Designing a nanobody against a bacterial tRNA methyltransferase

The target is bacterial tRNA (cytidine(34)-2'-O)-methyltransferase.

Target sequence: MIHIILYEPEIPQNTGALIRLSANMGAHLHLIQPYAFDLSEKKVRRAGLDYAELANLKEHASLEACLETIKPNRVFALTTKTERYYTEPVFENGDAFLFGPETRGLPKDVIESVPEDQRLTIPMIPGGRSLNLANAVSVMAYEAWRQLGFDMNL

Starting nanobody, numbered sequentially along the chain: EVQLVESGGGLVQPGGSLRLSCAASGRTSSGIAMGWYRQAPGKGRELVAGIRLSSGITGYADSVKGRFTISRDNAKNTLYLQMNSLRPEDTAVYYCAFGLLLFPYSKYDQAAYWGQGTLVTVSS

The two are predicted to dock like this:
Amino acid sequence: MIHIILYEPEIPQNTGALIRLSANMGAHLHLIQPYAFDLSEKKVRRAGLDYAELANLKEHASLEACLETIKPNRVFALTTKTERYYTEPVFENGDAFLFGPETRGLPKDVIESVPEDQRLTIPMIPGGRSLNLANAVSVMAYEAWRQLGFDMNL
Amino acid sequence: EVQLVESGGGLVQPGGSLRLSCAASGRTSSGIAMGWYRQAPGKGRELVAGIRLSSGITGYADSVKGRFTISRDNAKNTLYLQMNSLRPEDTAVYYCAFGLLLFPYSKYDQAAYWGQGTLVTVSS
Repeated sequence: MIHIILYEPEIPQNTGALIRLSANMGAHLHLIQPYAFDLSEKKVRRAGLDYAELANLKEHASLEACLETIKPNRVFALTTKTERYYTEPVFENGDAFLFGPETRGLPKDVIESVPEDQRLTIPMIPGGRSLNLANAVSVMAYEAWRQLGFDMNL
Repeated sequence: EVQLVESGGGLVQPGGSLRLSCAASGRTSSGIAMGWYRQAPGKGRELVAGIRLSSGITGYADSVKGRFTISRDNAKNTLYLQMNSLRPEDTAVYYCAFGLLLFPYSKYDQAAYWGQGTLVTVSS
């Protein structure tokens, strides 16, 4: 079981895609306020999600509140400000993966609060555009789940 | 960048007291927790005490509960560890630490920054 943490996400379509991803793989999804979009049942249904898919979703007033609630094994920060690839650590149940807002990335002070060996990047060919948040989360989450043997005992 | 400088270590007799200090500089206002780790010779580091920077909530390892008190002076940006009723098994290098997860619910050291350490020796 892994945790996906979205820090102040900006684009509701990315969050909607990740609600479904998290439901499909049995990951816990955490949203760190503030964000401008609304997760009311009506808006979620207009995005093509059913209410059952929200069961894995939690909202938190702050990163500190989130971490106190979930008490993760480790926190890995996804950032371009490192050379350690997302595949290099050996992941374990209870690991959390922290992603920044789409247009800004994680604040530098948040990244610097994470141990250096827990800062990870997804490699890209030089000159490529930044990965979409939903794609980056999907790549990271499925690598972690692969290492856990695709365990379905959530 | 965060910088942490410990002081206050020394030699003390069993039953005595010491107060460790950690002067913090840099971008500590964005961090979530500070704490104290210790490392006895030939052993791994263990978390001794932690404090959440925004809430002030503290946590302690079982081995030091009731004897050690972590505190913070907001005005001086300084972290303290008051160590009372010291025992020979408290002998270690004590490190100040900063990061997201410093409470003792993980087997991993979760500190992003460490101080240089200050030696505490409890011996008659």

All structures and binding effects described here are computed estimates, and none has been tested by experiment.

What happens when the nanobody takes R27K in CDR1 with K107M and Q110W in CDR3? It is predicted to bind far worse than the starting design, which remains the current lead. Originally, Arg27 lies near the like-charged target Lys108, Lys107 forms a salt bridge with target Glu92, and Gln110 rests on target Arg74 while hydrogen bonding to target Gln118. Losing the CDR3 polar contacts may be costly, but the variant cannot be placed reliably on the target.

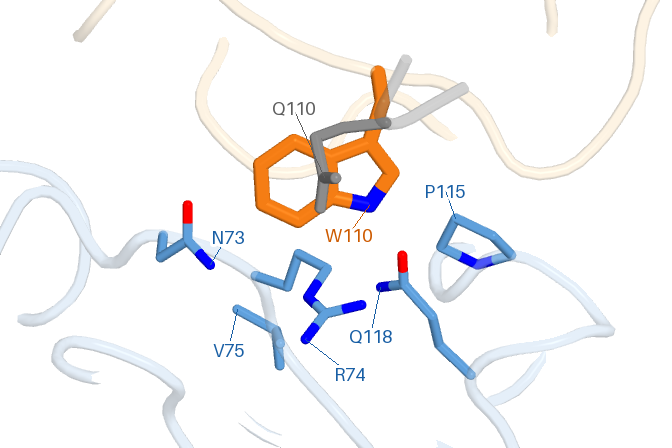
Q110W is shown near target Arg74 and Gln118, with the old side chain gray, the new one orange and target residues blue. Dashes in these pictures mark polar contacts in a single prediction; the discussion ignores those that don't recur across predictions.

How does R27K fare alongside L100K and S106Y in CDR3? This design ranks far worse, with no dependable model of the complex. In the current lead, Leu100 nestles against target Leu67, Val75 and Ser113, and Ser106 hydrogen bonds to the backbone of target Asn73. Burying a charged lysine in that largely nonpolar patch is a plausible problem, although the other replacements may contribute.

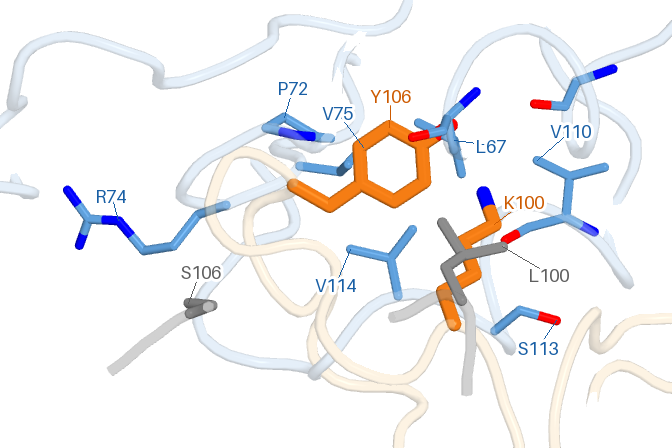
L100K and S106Y are overlaid on the earlier design's pose, near target Leu67, Pro72 and Val75.

Does R52K alone, in CDR2, make a difference? It is predicted to be neutral, so the current lead keeps Arg52. The arginine touches target Glu64 and forms a salt bridge with target Glu68. Lysine gives up the first contact but lies against Glu68 and preserves the bridge, suggesting that this position does not need arginine's particular shape.

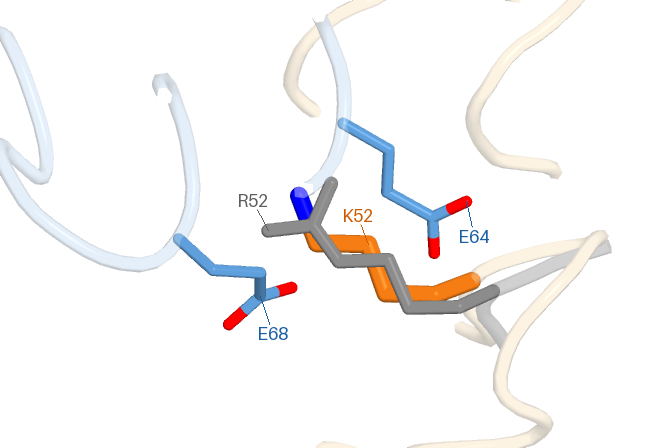
R52K appears beside target Glu64 and Glu68.

What does L100A do on its own? The modelled interaction gets much weaker, and the replacement is dropped. Besides its side-chain contacts, Leu100 shares a backbone-to-backbone hydrogen bond with target Ser113. Alanine could in principle keep that bond, but its methyl group is probably too short to reach target Leu67 and Val75. No trustworthy bound structure emerges to confirm this, yet the single replacement points to the leucine side chain as important.

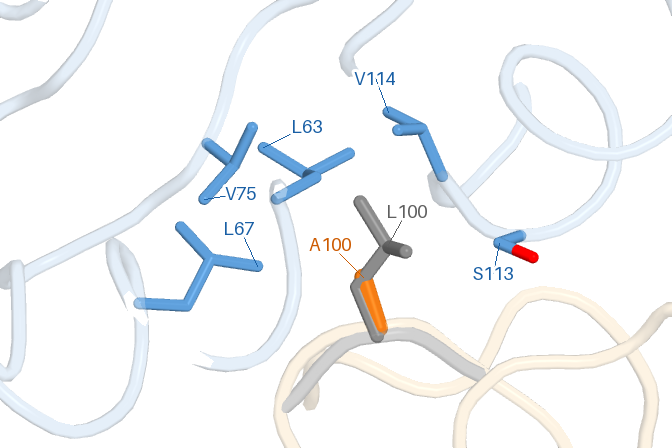
L100A is shown with target Leu67, Val75 and Ser113.

What follows from I32F in CDR1? It is predicted to boost binding, and this design becomes the current lead. Ile32 has no consistent contact with the target, whereas the larger phenylalanine ring reaches target Asp109, Val110 and Ser113, apparently covering more of that helix. Elsewhere, binder Leu100 gains target Leu63 and binder Ala112 gains target Val114, while binder Leu101 loses target Leu67, Arg74 and Val75.

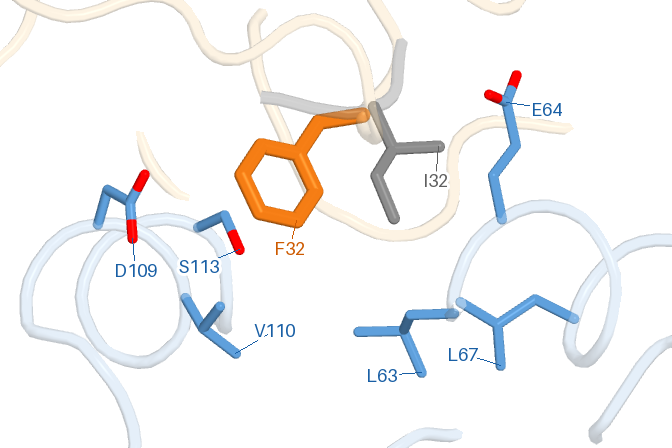
I32F is shown with target Asp109, Val110 and Ser113.

How do the neighbouring CDR3 replacements G99S and L100M perform? Together they are predicted to be strongly deleterious, and neither is kept. Gly99 only grazes target Ser113, while serine hydrogen bonds to its backbone. Met100 retains the leucine's contacts and adds target Leu98 and Val110. Meanwhile, binder Phe32 loses target Asp109, and binder Ser55 loses its hydrogen bond to target Glu64. These contacts do not readily explain so large a drop, and they show that touching more residues need not mean fitting better.

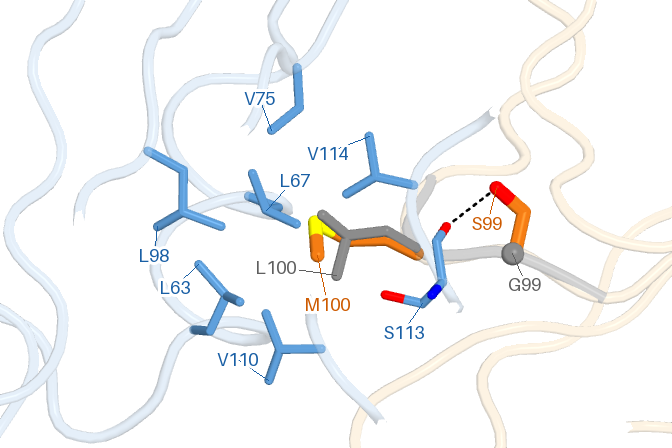
L100M and G99S appear among target Leu67, Leu98, Val110 and Ser113.

What about L53I in CDR2 with L101K and Y105V in CDR3? The design ranks worse, leaving the current lead in place. Ile53 lacks the leucine's faint contact with target Glu64. Lys101 stays against target Pro72, as the leucine does, and adds a hydrogen bond to its backbone. However, the short Val105 loses the tyrosine's contact with target Lys71, and binder Tyr108 loses target Asn73. Reduced coverage of this target loop may outweigh the new bond.

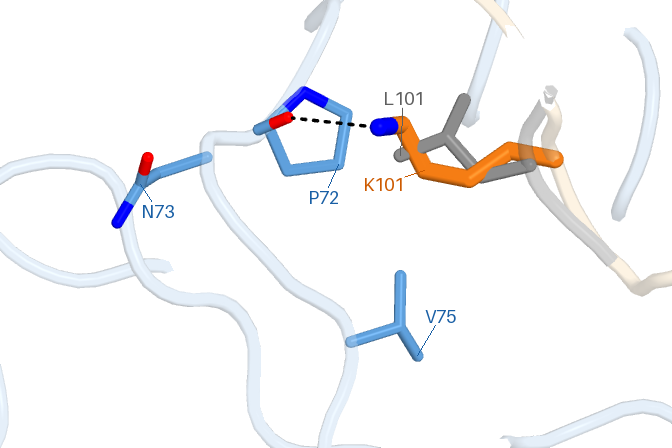
L101K is shown beside target Pro72, Asn73 and Val75.

Where do L101F and F103Y, both in CDR3, take the design? It is predicted to bind better, and both replacements join I32F in the current lead. Leu101 touches only target Pro72, but Phe101 also reaches target Leu67 and Val75, nonpolar partners well suited to a broad ring. Tyr103 lies against target Lys71, where Phe103 has no lasting contact. Binder Gln110 also gains a hydrogen bond to the backbone of target Val75, although some contacts elsewhere lapse, including that of binder Leu100 with Val75. Either replacement, or both, could supply the gain.

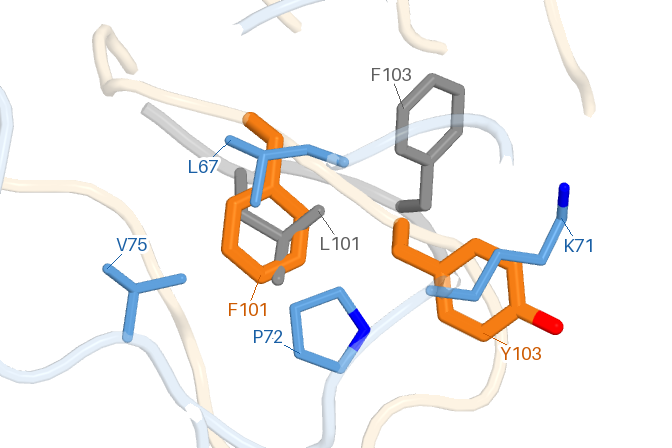
L101F and F103Y are shown with target Leu67, Lys71, Pro72 and Val75.

What is the effect of F98L, G99W and F101E in CDR3? They are predicted to diminish binding sharply and are discarded. In the current lead, Phe98 and Gly99 just brush target Ser113, while Phe101 covers the nonpolar patch. The variant has no reliable bound arrangement, so the causes are conjectural: tryptophan may not fit where glycine sits, and glutamate would bring charge to a greasy surface.

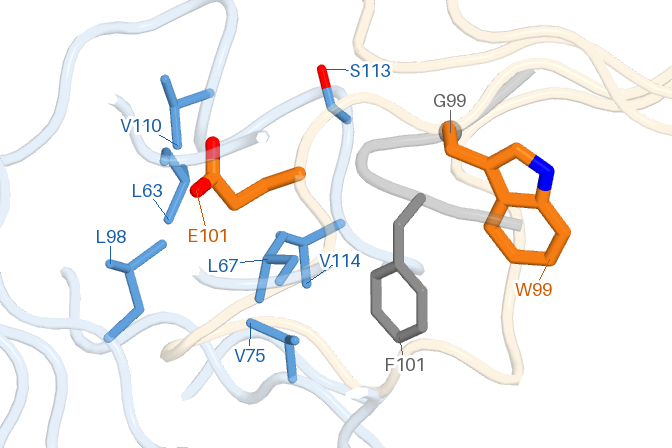
F101E and G99W are superimposed on the earlier design's pose, near target Leu67, Val75 and Ser113.

How does G31H in CDR1 combine with Y103D and A112L in CDR3? The combination ranks far worse, and the current lead stands. There, Gly31 skims target Glu64, Tyr103 rests on target Lys71, and Ala112 fits against target Ser113 and Val114. Enlarging two small residues could cause crowding, and aspartate removes a ring that lies along the lysine. With the variant's placement uncertain, these possibilities cannot be separated.

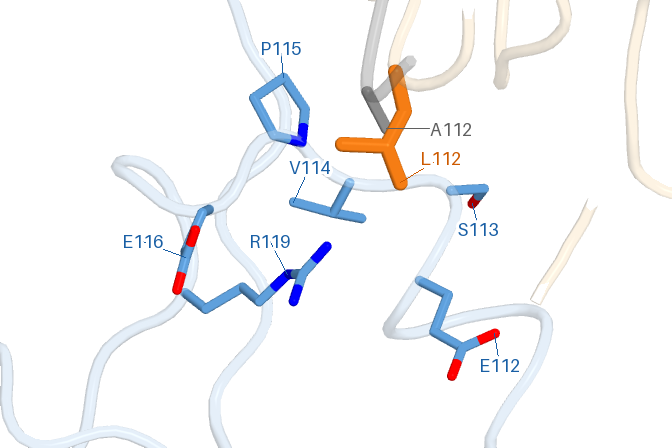
A112L is shown near target Ser113, Val114 and Pro115.

What does G99Y do by itself? It is predicted to be highly deleterious, so Gly99 stays. Although the glycine makes only glancing contact with target Ser113, the tyrosine variant yields no credible complex. Glycine may matter because it takes little room or allows a backbone shape that positions binder Leu100 next door.

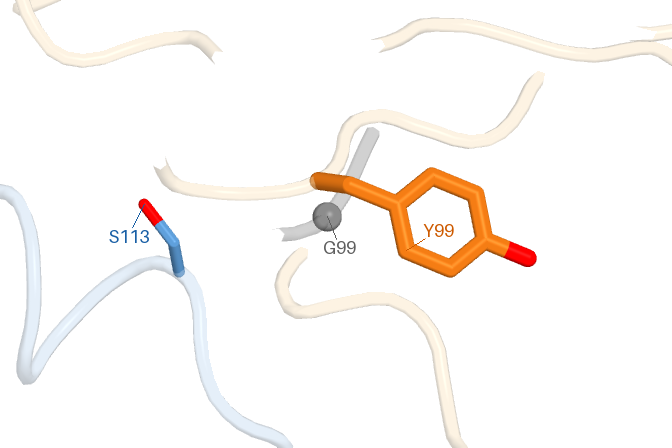
G99Y is laid over the earlier design's pose beside target Ser113.

What comes of F32Y in CDR1 with F101L and Y108G in CDR3? The modelled interaction becomes far weaker, and none is carried forward. Tyr32 keeps the phenylalanine's contacts and adds a hydrogen bond to the backbone of target Val110. Leu101 trades target Leu67 for Arg74, and binder Tyr103 loses target Lys71. Gly108 gives up all of the tyrosine's contacts with target Asn73, Arg74 and Glu92, including a hydrogen bond to the last. Removing the rings at 101 and 108 seems the likeliest cost, though neither is isolated here.

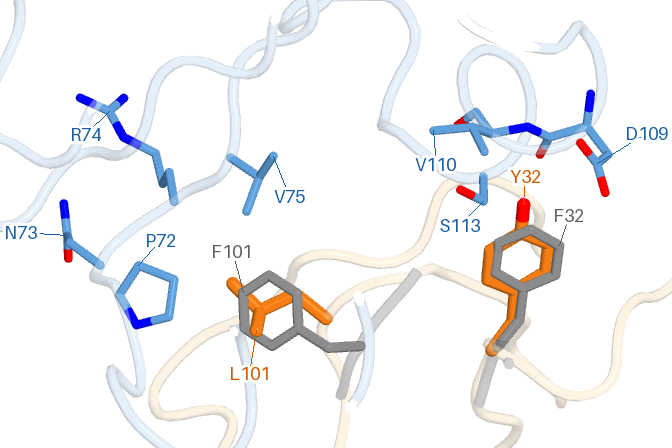
F101L and F32Y appear with target Pro72, Val75, Asp109 and Val110.

How does the design respond to F101S alone? It is predicted to bind much worse, and Phe101 is retained. In place of a ring spanning target Leu67, Pro72 and Val75, the small polar serine scarcely reaches Leu67. Binder Gln110 also loses its contacts with target Arg74, Val75 and Gln118. New contacts from binder Tyr105 and Ser106 apparently cannot compensate, which supports a large hydrophobic side chain at 101.

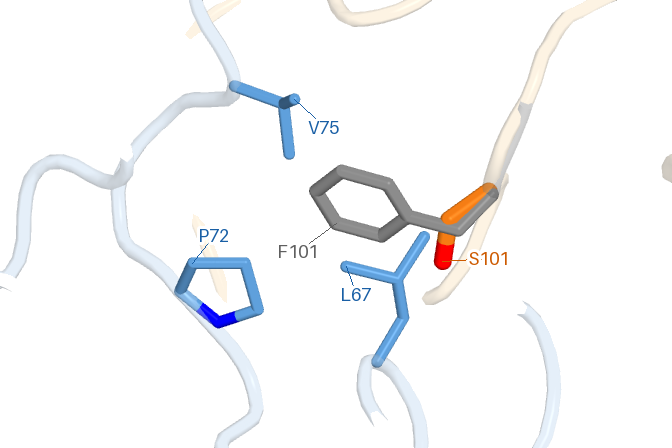
F101S is shown with target Leu67, Pro72 and Val75.

What happens with R52L in CDR2 plus Q110N and Y113W in CDR3? The set is predicted to be beneficial, and all three enter the current lead. Leu52 still lies against target Glu64 and Glu68, without the arginine's salt bridge. Asn110 exchanges the glutamine's contacts with target Arg74, Val75 and Gln118 for a hydrogen bond to the backbone of target Asn73. Trp113 hydrogen bonds to the backbone of target Glu112, a residue that Tyr113 simply leans on. These bonds may seat the loop better, but no single replacement can be credited.

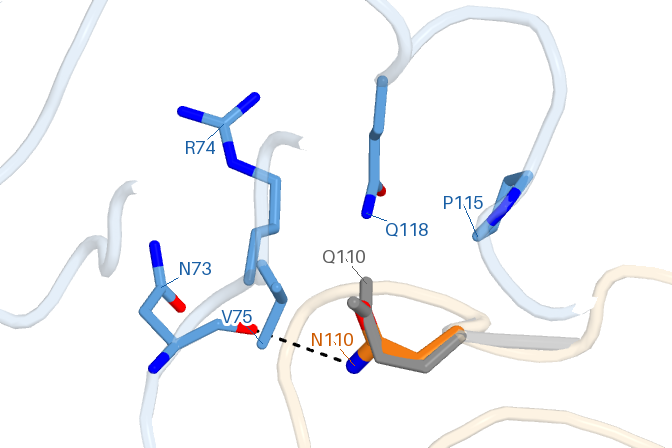
Q110N is shown near target Asn73, Arg74, Val75 and Gln118.

How do G31V in CDR1 and A112L in CDR3 work as a pair? They rank far worse and are set aside. Both put branched side chains where the current lead has small ones, Gly31 beside target Glu64 and Ala112 against target Ser113 and Val114. Crowding would fit both designs that enlarge these positions, but this one also lacks a dependable bound model, and the positions are never changed separately.

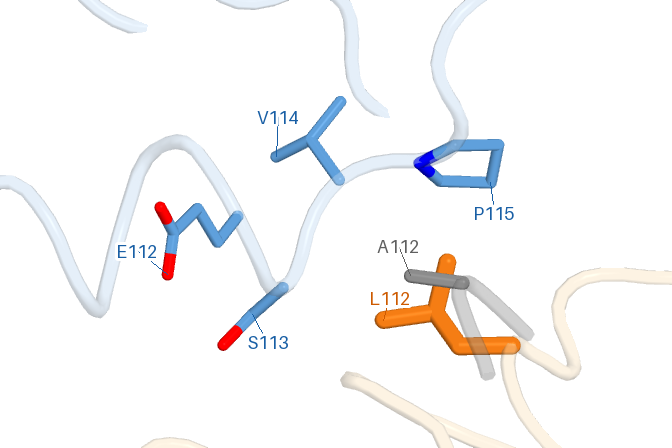
A112L appears beside target Glu112, Ser113, Val114 and Pro115.

What results from F98Y and Y108N in CDR3? The modelled interaction gets weaker, so the current lead is unchanged. Either ring at 98 makes only marginal contact with target Ser113. Asn108 hydrogen bonds to target Asn73 and still touches target Arg74, but loses the tyrosine's packing and hydrogen bond with target Glu92. Its shorter reach is a reasonable explanation.

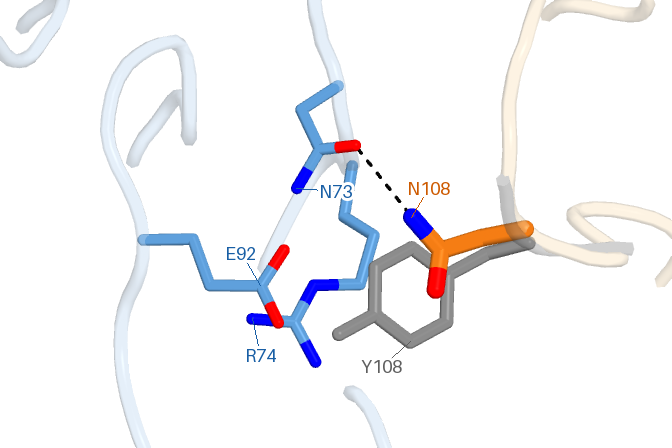
Y108N is shown with target Asn73, Arg74 and Glu92.

What do F32L in CDR1 and G99P in CDR3 do together? They are predicted to diminish binding greatly, and both are dropped. Leucine lacks the flat ring that Phe32 lays across target Asp109, Val110 and Ser113. Proline restricts the backbone where flexible Gly99 passes target Ser113. Either could be responsible, and the variant's position on the target is too uncertain to say more.

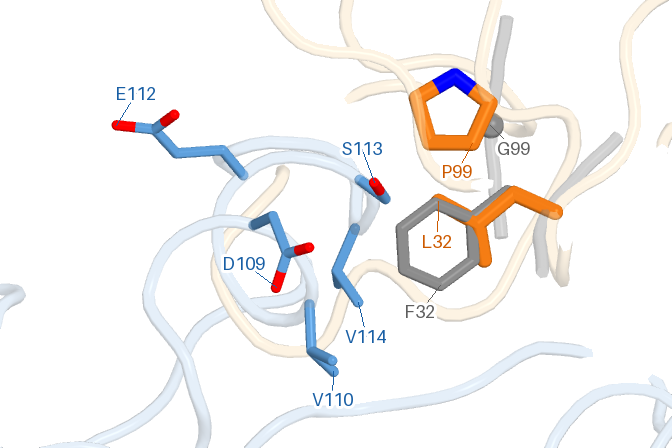
F32L and G99P are overlaid on the earlier design's pose, near target Asp109, Val110 and Ser113.

How does F32G in CDR1 fare with Y108R in CDR3? This design is predicted to bind worse and does not replace the current lead. Gly32 loses the ring's contacts and merely brushes target Glu64. Arg108 forms a salt bridge with target Glu92, but loses target Asn73 and sets its positive charge against target Arg74. A neutral tyrosine may better suit a site that presents both charges, although the loss at 32 could also account for the result.

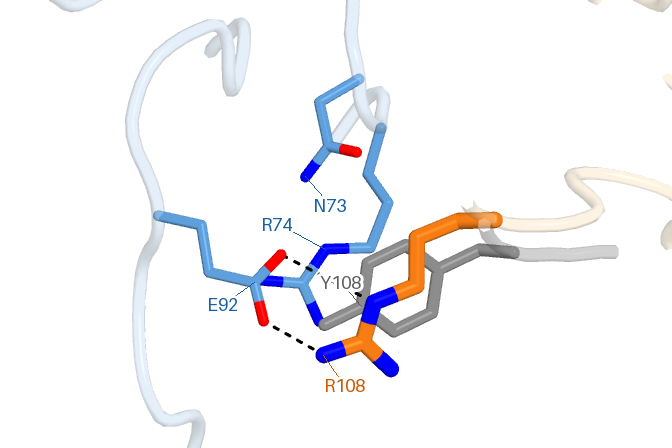
Y108R appears with target Asn73, Arg74 and Glu92.

The best design overall carries I32F, R52L, L101F, F103Y, Q110N and Y113W. It ranks far better than the starting nanobody, and its interface is modelled with confidence.

Its sequence is: EVQLVESGGGLVQPGGSLRLSCAASGRTSSGFAMGWYRQAPGKGRELVAGILLSSGITGYADSVKGRFTISRDNAKNTLYLQMNSLRPEDTAVYYCAFGLFLYPYSKYDNAAWWGQGTLVTVSS

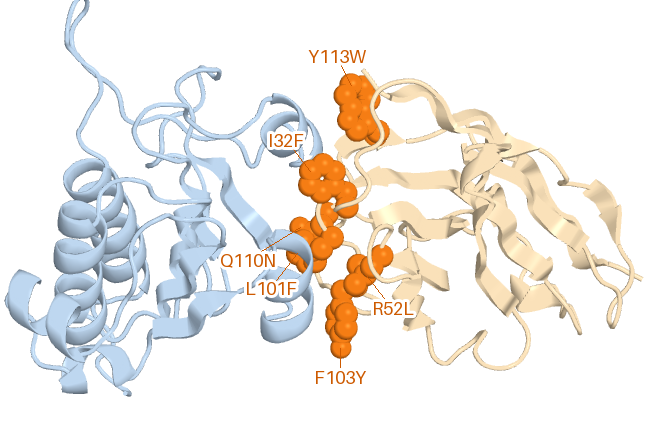
The whole final complex shows the target in pale blue and the binder in pale orange, with side chains that differ from the start as orange spheres.

Against this target, the predictions favor a hydrophobic centre made of binder Leu100 and Phe101, covering target Leu63, Leu67, Pro72 and Val75, with Leu100 also bonded through its backbone to target Ser113. Phenylalanine at binder position 32 extends that surface onto target Asp109, Val110 and Ser113. Each of these choices has support from a single replacement.

Around the centre, the evidence comes mostly from combined replacements. It favors binder Tyr108 across target Asn73, Arg74 and Glu92, binder Tyr103 on target Lys71, and binder Asn110 and Trp113 hydrogen bonding to the target backbone. Binder Lys107 retains its salt bridge with target Glu92, while binder position 52 appears able to do without a charge. The predictions argue for keeping glycine at binder position 99 and, less certainly, small residues at 31 and 112, and for avoiding small or charged side chains at 100 and 101 or the loss of the rings at 32 and 108.